The target is an alpha-D-phosphohexomutase C-terminal domain-containing protein, or possibly one domain of it.

Target sequence: MSAVIAPIDTRCRSGEINSRVAGIPSKLSQMEERYNDAQIDHLDGLTISYPDWWMNVRPSNTEPLLRLNVEGDTLALMEQHRDEALALIRS

Starting binder sequence: SLSAAAEALYRFLVARGYIDEYESPNDLLFGFHRMMRAYRRGEISPEEAEEARALYRRVRAEADAR

Predicted complex (target, then binder):
Amino acid sequence: MSAVIAPIDTRCRSGEINSRVAGIPSKLSQMEERYNDAQIDHLDGLTISYPDWWMNVRPSNTEPLLRLNVEGDTLALMEQHRDEALALIRS
Amino acid sequence: SLSAAAEALYRFLVARGYIDEYESPNDLLFGFHRMMRAYRRGEISPEEAEEARALYRRVRAEADAR
């Protein structure tokens, strides 16, 4: 029985979602507070990582926009956390 | 077309299996984060993770300069 090499599954990715915000620094601080139990790094905007999902929030340099990308181990994880993150970004 | 930094990161990630070589180079964000997840899980060395981060930093520097 030969091993099957699984292809990279891209369906658990959100795609890039843009949202207008009143203030980028304040919203990023709000997100860091909400997700303060995650691994956080600022290599590329704001990256928030958990063992089974992650998100990246990248500010626009020219517009009051935040760009969200989410990936999870399952579609359900991705969609759950995408929707929670968007609710916070757009509040 | 890819910048020199983006091409270097793309080749680095493909060589290590974090991007399928038949996929679009536009998958750099996700390929990079798959590798960082492998690092967090203890599957790659700190040195290899830092090499990936250095390449990604160059990609972002070039993108931000545009």

Every structure here is computed, and every statement about binding is a prediction drawn from a modeled interface, not a measurement.

What happens when the binder's second helix takes two mutations, Phe30 to Asp and Arg34 to Gly? Predicted affinity decreases sharply, and the starting design remains the parent. In the parent, Phe30 rests against the target's Arg13, Trp54, Asn69 and Glu71, while Arg34 forms a salt bridge with Glu71. The variant has no reliable pose, plausibly because it loses both the ring and the bridge while bringing a negative charge toward Glu71.

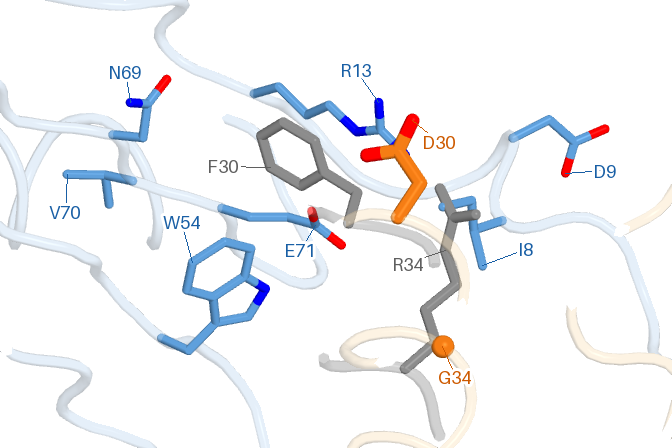
Phe30 to Asp and Arg34 to Gly near target Arg13, Trp54 and Glu71, with old side chains gray, new ones orange and target residues blue. Throughout, dashed lines are the polar contacts of just the one model drawn; the discussion ignores those that don't recur across predictions.

How does the binder fare with Phe30 to Leu and Arg37 to Gly, in the same helix? It is predicted to bind far worse, and the model cannot place it with confidence. Leucine keeps the hydrophobic character but lacks the flat ring. Glycine removes Arg37's salt bridge with target Asp73 and its hydrogen bond to the backbone of target Pro51, and may also loosen the helix.

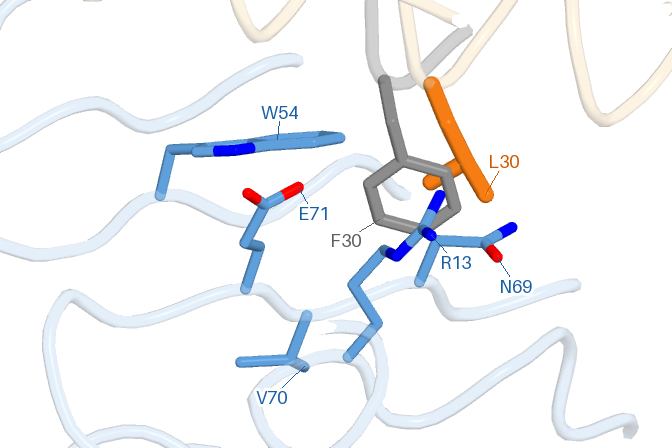
Phe30 to Leu beside target Arg13, Trp54, Asn69 and Glu71.

What follows from Glu23 to Asp in a binder loop, together with Arg60 to His in the third helix? This variant is less likely to bind, by the model, and its placement is uncertain. Glu23 only grazes the target, whereas Arg60 lies against target Asp44 and Arg58 and forms a salt bridge with Asp44. A shorter, mostly neutral histidine probably cannot replace that bridge.

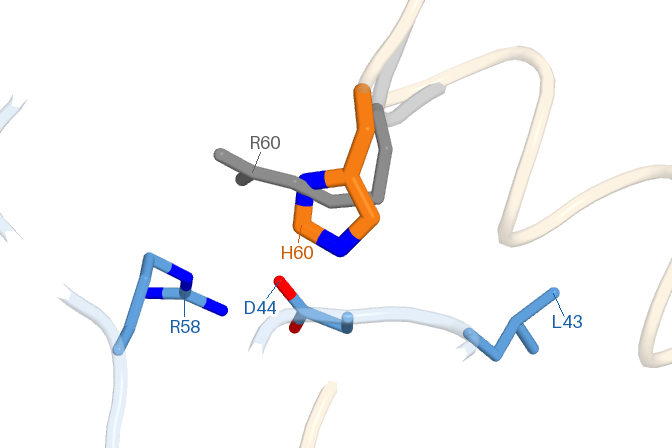
Arg60 to His, with the variant laid onto the parent's pose, near target Leu43, Asp44 and Arg58.

What if the binder trades Asp20 to Leu in a loop and Asp27 to Thr in the second helix? Predicted affinity is essentially unchanged, and the parent stays. Asp20 only brushes target Ile8, and Asp27 forms a salt bridge with target Arg13. Neither replacement holds a steady contact, so that bridge appears dispensable, at least in this pairing.

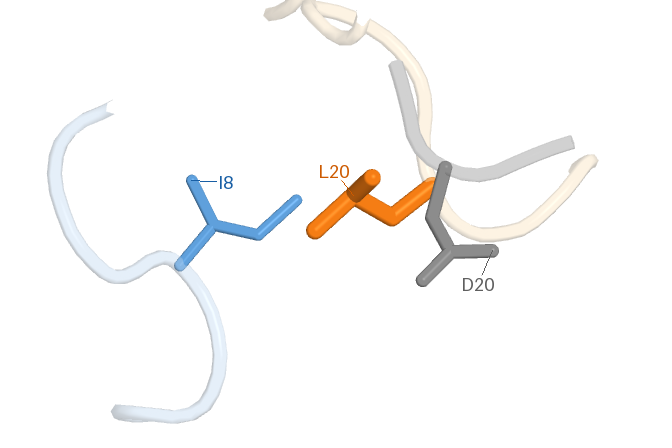
Asp20 to Leu near target Ile8.

And if Asp20 to Leu comes with His33 to Phe in the second helix? The design is expected to be a weaker binder. Leu20 now leans on target Ile8, and Phe33 keeps histidine's contacts with target Thr47 and Trp54 while adding Asn56. Elsewhere, binder Asn26 gains a hydrogen bond to target Asn69, but binder Tyr56 leaves target Leu43. Since Leu20 also appears in the neutral step, suspicion falls on Phe33, whose larger, nonpolar ring may shift the fit.

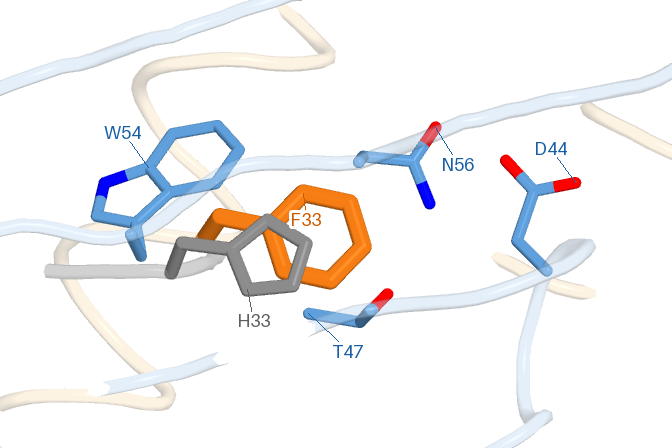
His33 to Phe among target Asp44, Thr47, Trp54 and Asn56.

Where do Phe30 to Ile and His33 to Trp, about a helical turn apart, leave the binder? Its predicted affinity is lower. Of Phe30's four target partners, Ile30 keeps only Trp54. Trp33 retains target Thr47 and Trp54 and reaches Asp41, while binder Leu29 loses target Asn69. Extra bulk at position 33 does not seem to make up for the missing ring at 30.

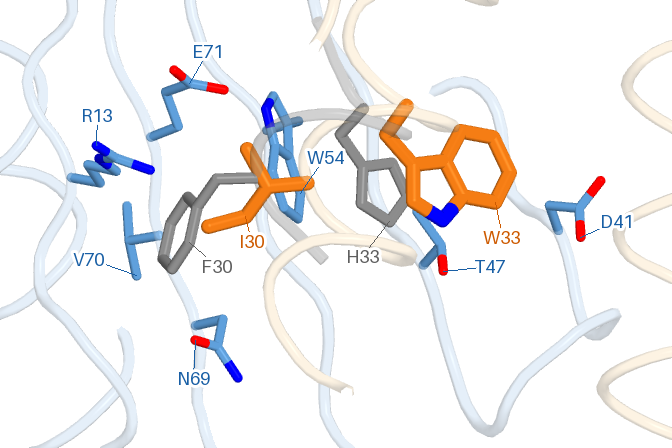
Phe30 to Ile and His33 to Trp, with target Arg13, Asp41, Thr47, Trp54, Asn69 and Glu71.

What is the effect of Ile19 to Glu in a binder loop, plus Arg34 to Glu in the second helix? The variant is far less likely to bind, by the model, and no dependable pose emerges. Ile19 makes only glancing contact with target Ile8. Reversing the charge at position 34 should ease repulsion from target Arg13, but it also sets an acid against target Glu71, the former salt-bridge partner. That likely outweighs the relief, though Glu19 may contribute.

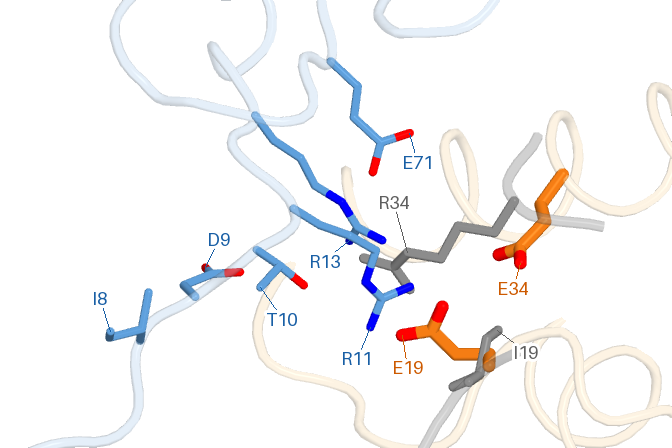
Arg34 to Glu and Ile19 to Glu near target Ile8, Arg13 and Glu71.

How does the binder respond to Phe30 to Ala in the second helix and Asp64 to Glu in the third? Predicted affinity decreases steeply, and the model settles on no clear arrangement. Asp64 scarcely reaches target Asn61, and glutamate preserves its charge. The likelier cause is Ala30, whose methyl group cannot cover the target surface around Arg13 and Trp54 as the ring does.

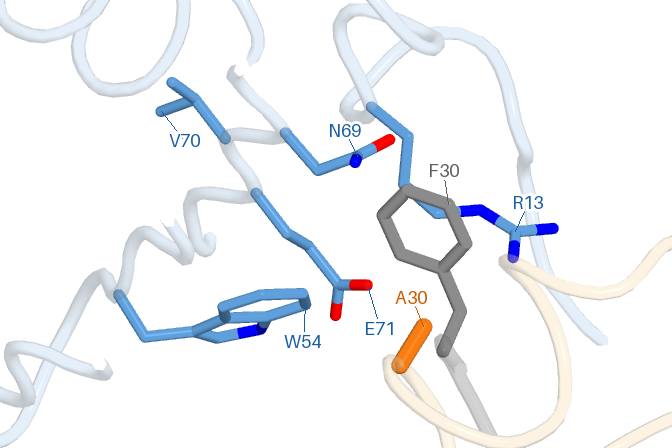
Phe30 to Ala facing target Arg13, Trp54, Asn69 and Glu71.

What comes of two neighboring mutations in a binder loop, Asp20 to Gln and Glu21 to Arg? The design is predicted to bind better and becomes the parent. The longer Gln20 settles against target Ile8, and binder Asn26 gains a hydrogen bond to target Asn69. Position 21 has no lasting contact before or after. Both new contacts also occur in the Leu20 and Phe33 variant, so they are not a full explanation. Shedding two negative charges near an acid-rich target face may help.

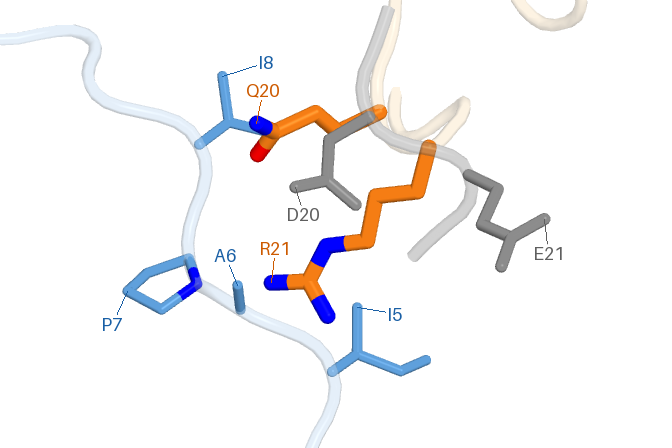
Asp20 to Gln and Glu21 to Arg beside target Ile5, Ala6, Pro7 and Ile8.

With that parent, what do Arg21 to Lys in the loop and Arg60 to Phe in the third helix do? Predicted affinity is much lower. Lys21 keeps the charge and, like arginine, has no steady target partner. Phe60 still touches target Asp44 but loses the salt bridge, along with the contact to target Arg58. As with histidine, the result suggests that a positive charge is valuable here, even with Arg58 close by.

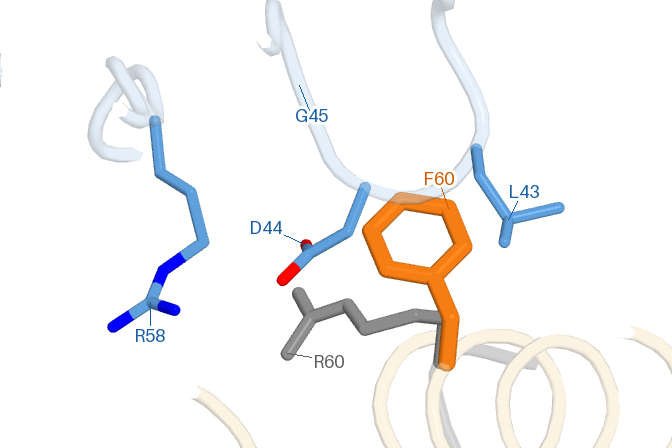
Arg60 to Phe near target Leu43, Asp44, Gly45 and Arg58.

What about Tyr10 to Met in the binder's first helix, with His33 to Asn in the second? This design is expected to be a stronger binder, and both mutations pass into the new parent. Neither residue at position 10 engages the target steadily. Asn33 gives up target Thr47 but keeps Trp54, and binder Asn26 gains a hydrogen bond to target Glu16. A small polar side chain may let the helix seat more comfortably than a large ring does, although Met10 could share the credit.

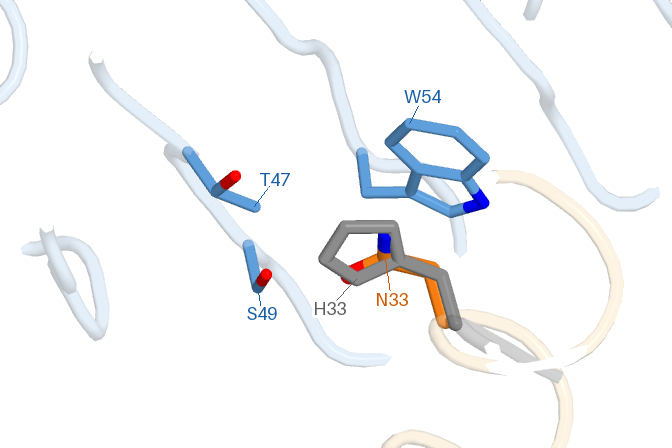
His33 to Asn next to target Thr47, Ser49 and Trp54.

What results from Gly17 to Glu in a binder loop and Phe30 to Asn in the second helix? The variant is predicted to bind much worse. Glu17 skims target Ile5 and Ile8, where glycine has no regular contact. Asn30 holds on to target Arg13 and Trp54 but loses Asn69 and Glu71, and binder Asn26 lets go of target Glu16. New salt bridges, from binder Arg37 to target Glu71 and binder Arg53 to target Asp41, apparently cannot compensate.

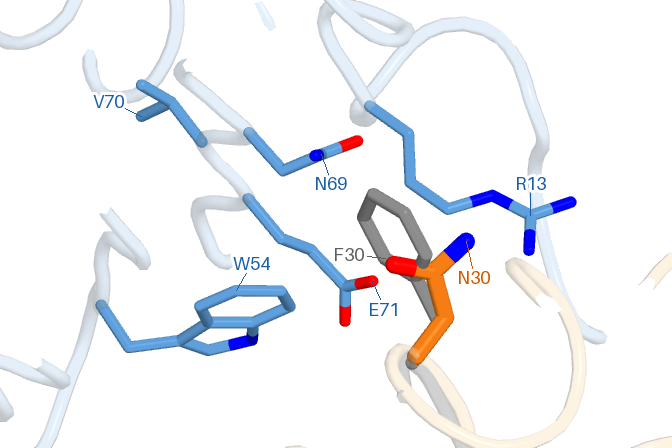
Phe30 to Asn with target Arg13, Trp54, Asn69 and Glu71.

How do Tyr18 to Gln in a binder loop and Arg40 to Gln in the second helix play out? Predicted affinity decreases substantially. Gln18 comes into faint contact with target Ile8. Gln40 keeps arginine's hydrogen bond to target Gln39 and also rests against that residue, while binder Asn26 loses its bond to target Asn69. These modest shifts do not explain so large a drop. Tyr18, which has no steady target contact, may support the binder's own fold.

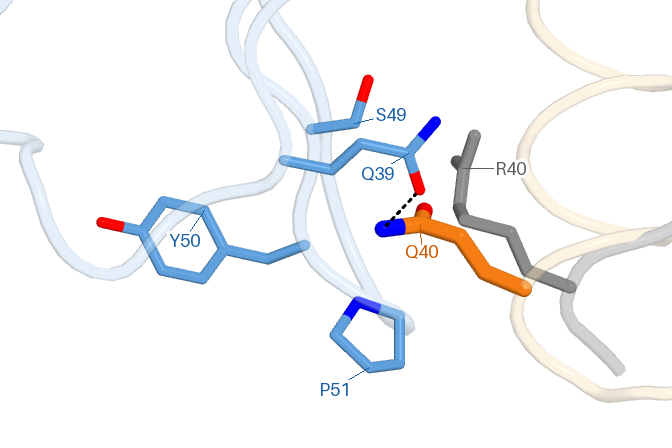
Arg40 to Gln near target Gln39, Ser49, Tyr50 and Pro51.

What if the binder's second helix carries Arg34 to Lys and Arg40 to Leu? It is less likely to bind, by the model. Lys34 keeps the positive charge yet loses hold of target Glu71, which binder Arg37 picks up. Leu40 exchanges the hydrogen bond to target Gln39 for packing against Gln39, Ser49, Tyr50 and Pro51. Binder Asn26 and Asp27 also lose their links to target Asn69 and Arg13, respectively. Arginine's reach and hydrogen bonding may matter more than charge alone or added packing.

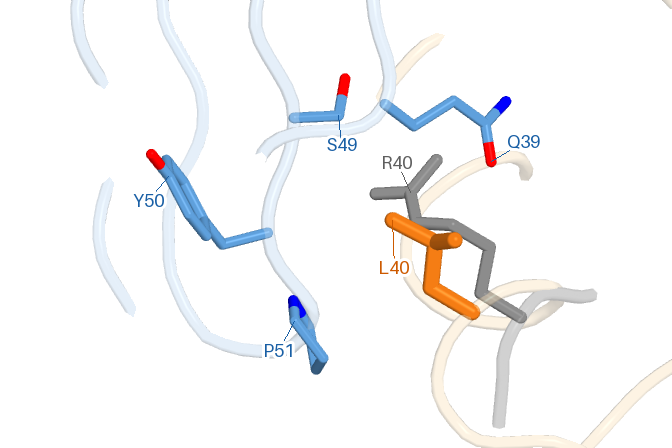
Arg40 to Leu beside target Gln39, Ser49, Tyr50 and Pro51.

What does the model make of Phe30 to Ala with Asn33 to Trp, both in the binder's second helix? The design is expected to be a far weaker binder. Ala30 retains only target Arg13, while Trp33 adds target Asp41 and Thr47 to the existing Trp54 contact. Binder Asn26 trades its hydrogen bond to target Glu16 for a backbone one with Arg13. Again, a ring at position 33 seems to be no substitute for one at 30.

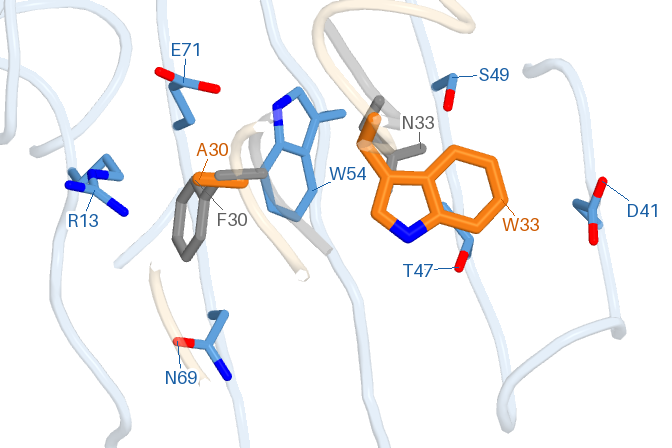
Phe30 to Ala and Asn33 to Trp, with target Arg13, Asp41, Thr47, Trp54, Asn69 and Glu71.

What happens with Ala5 to Ser in the binder's first helix and Glu48 to Val in the third? Predicted affinity increases, and both mutations are kept. Neither position has a steady target contact, before or after. Binder Arg53 gains a salt bridge with target Asp41 and packs against Leu43, but each of these contacts also appears in variants predicted to bind worse. The benefit is probably indirect, perhaps from removing another negative charge or adjusting the helices.

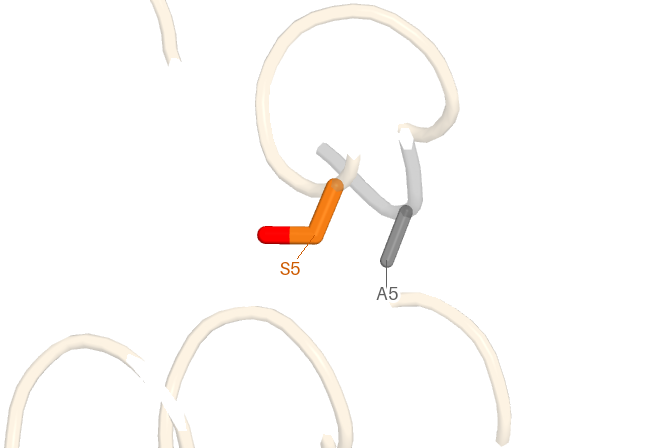
Ala5 to Ser, with no target residue close enough to be drawn.

This design is the best overall, with a confidently modeled interface and a predicted affinity far higher than the starting binder's. It carries Ala5 to Ser, Tyr10 to Met, Asp20 to Gln, Glu21 to Arg, His33 to Asn and Glu48 to Val.

Final binder sequence: SLSASAEALMRFLVARGYIQRYESPNDLLFGFNRMMRAYRRGEISPEVAEEARALYRRVRAEADAR

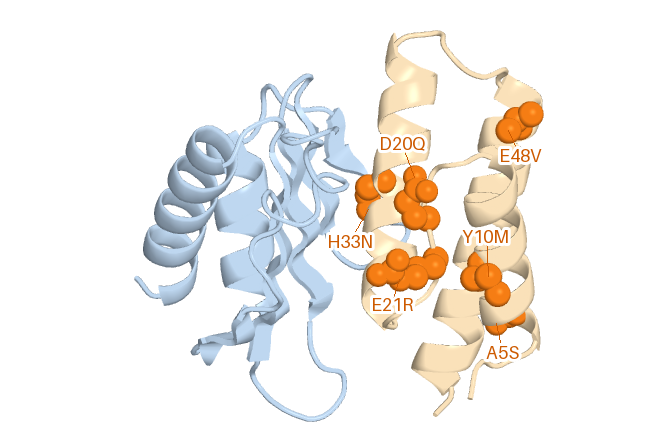
The whole final complex, with the target pale blue, the binder pale orange and side chains that differ from the start as orange spheres.

Because mutations always come in pairs, advice on single positions is an inference. The predictions favor a binder whose second helix lays Leu29 and the aromatic Phe30 over target Trp54 and Asn69, with a small polar residue such as asparagine at 33. They favor arginines at binder positions 34, 37, 40 and 60, facing target Glu71, Asp73, Gln39 and Asp44, respectively. Binder Phe32, Arg53, Tyr56 and Arg57, never mutated here, cover target Leu43, and binder Asn26 hydrogen-bonds to target Arg67 and Asn69. Fewer acidic residues around the interface may also help. The predictions argue against smaller or nonaromatic side chains at 30, bulky rings at 33, an acid facing target Glu71, and giving up the arginines that pair with the target's acids.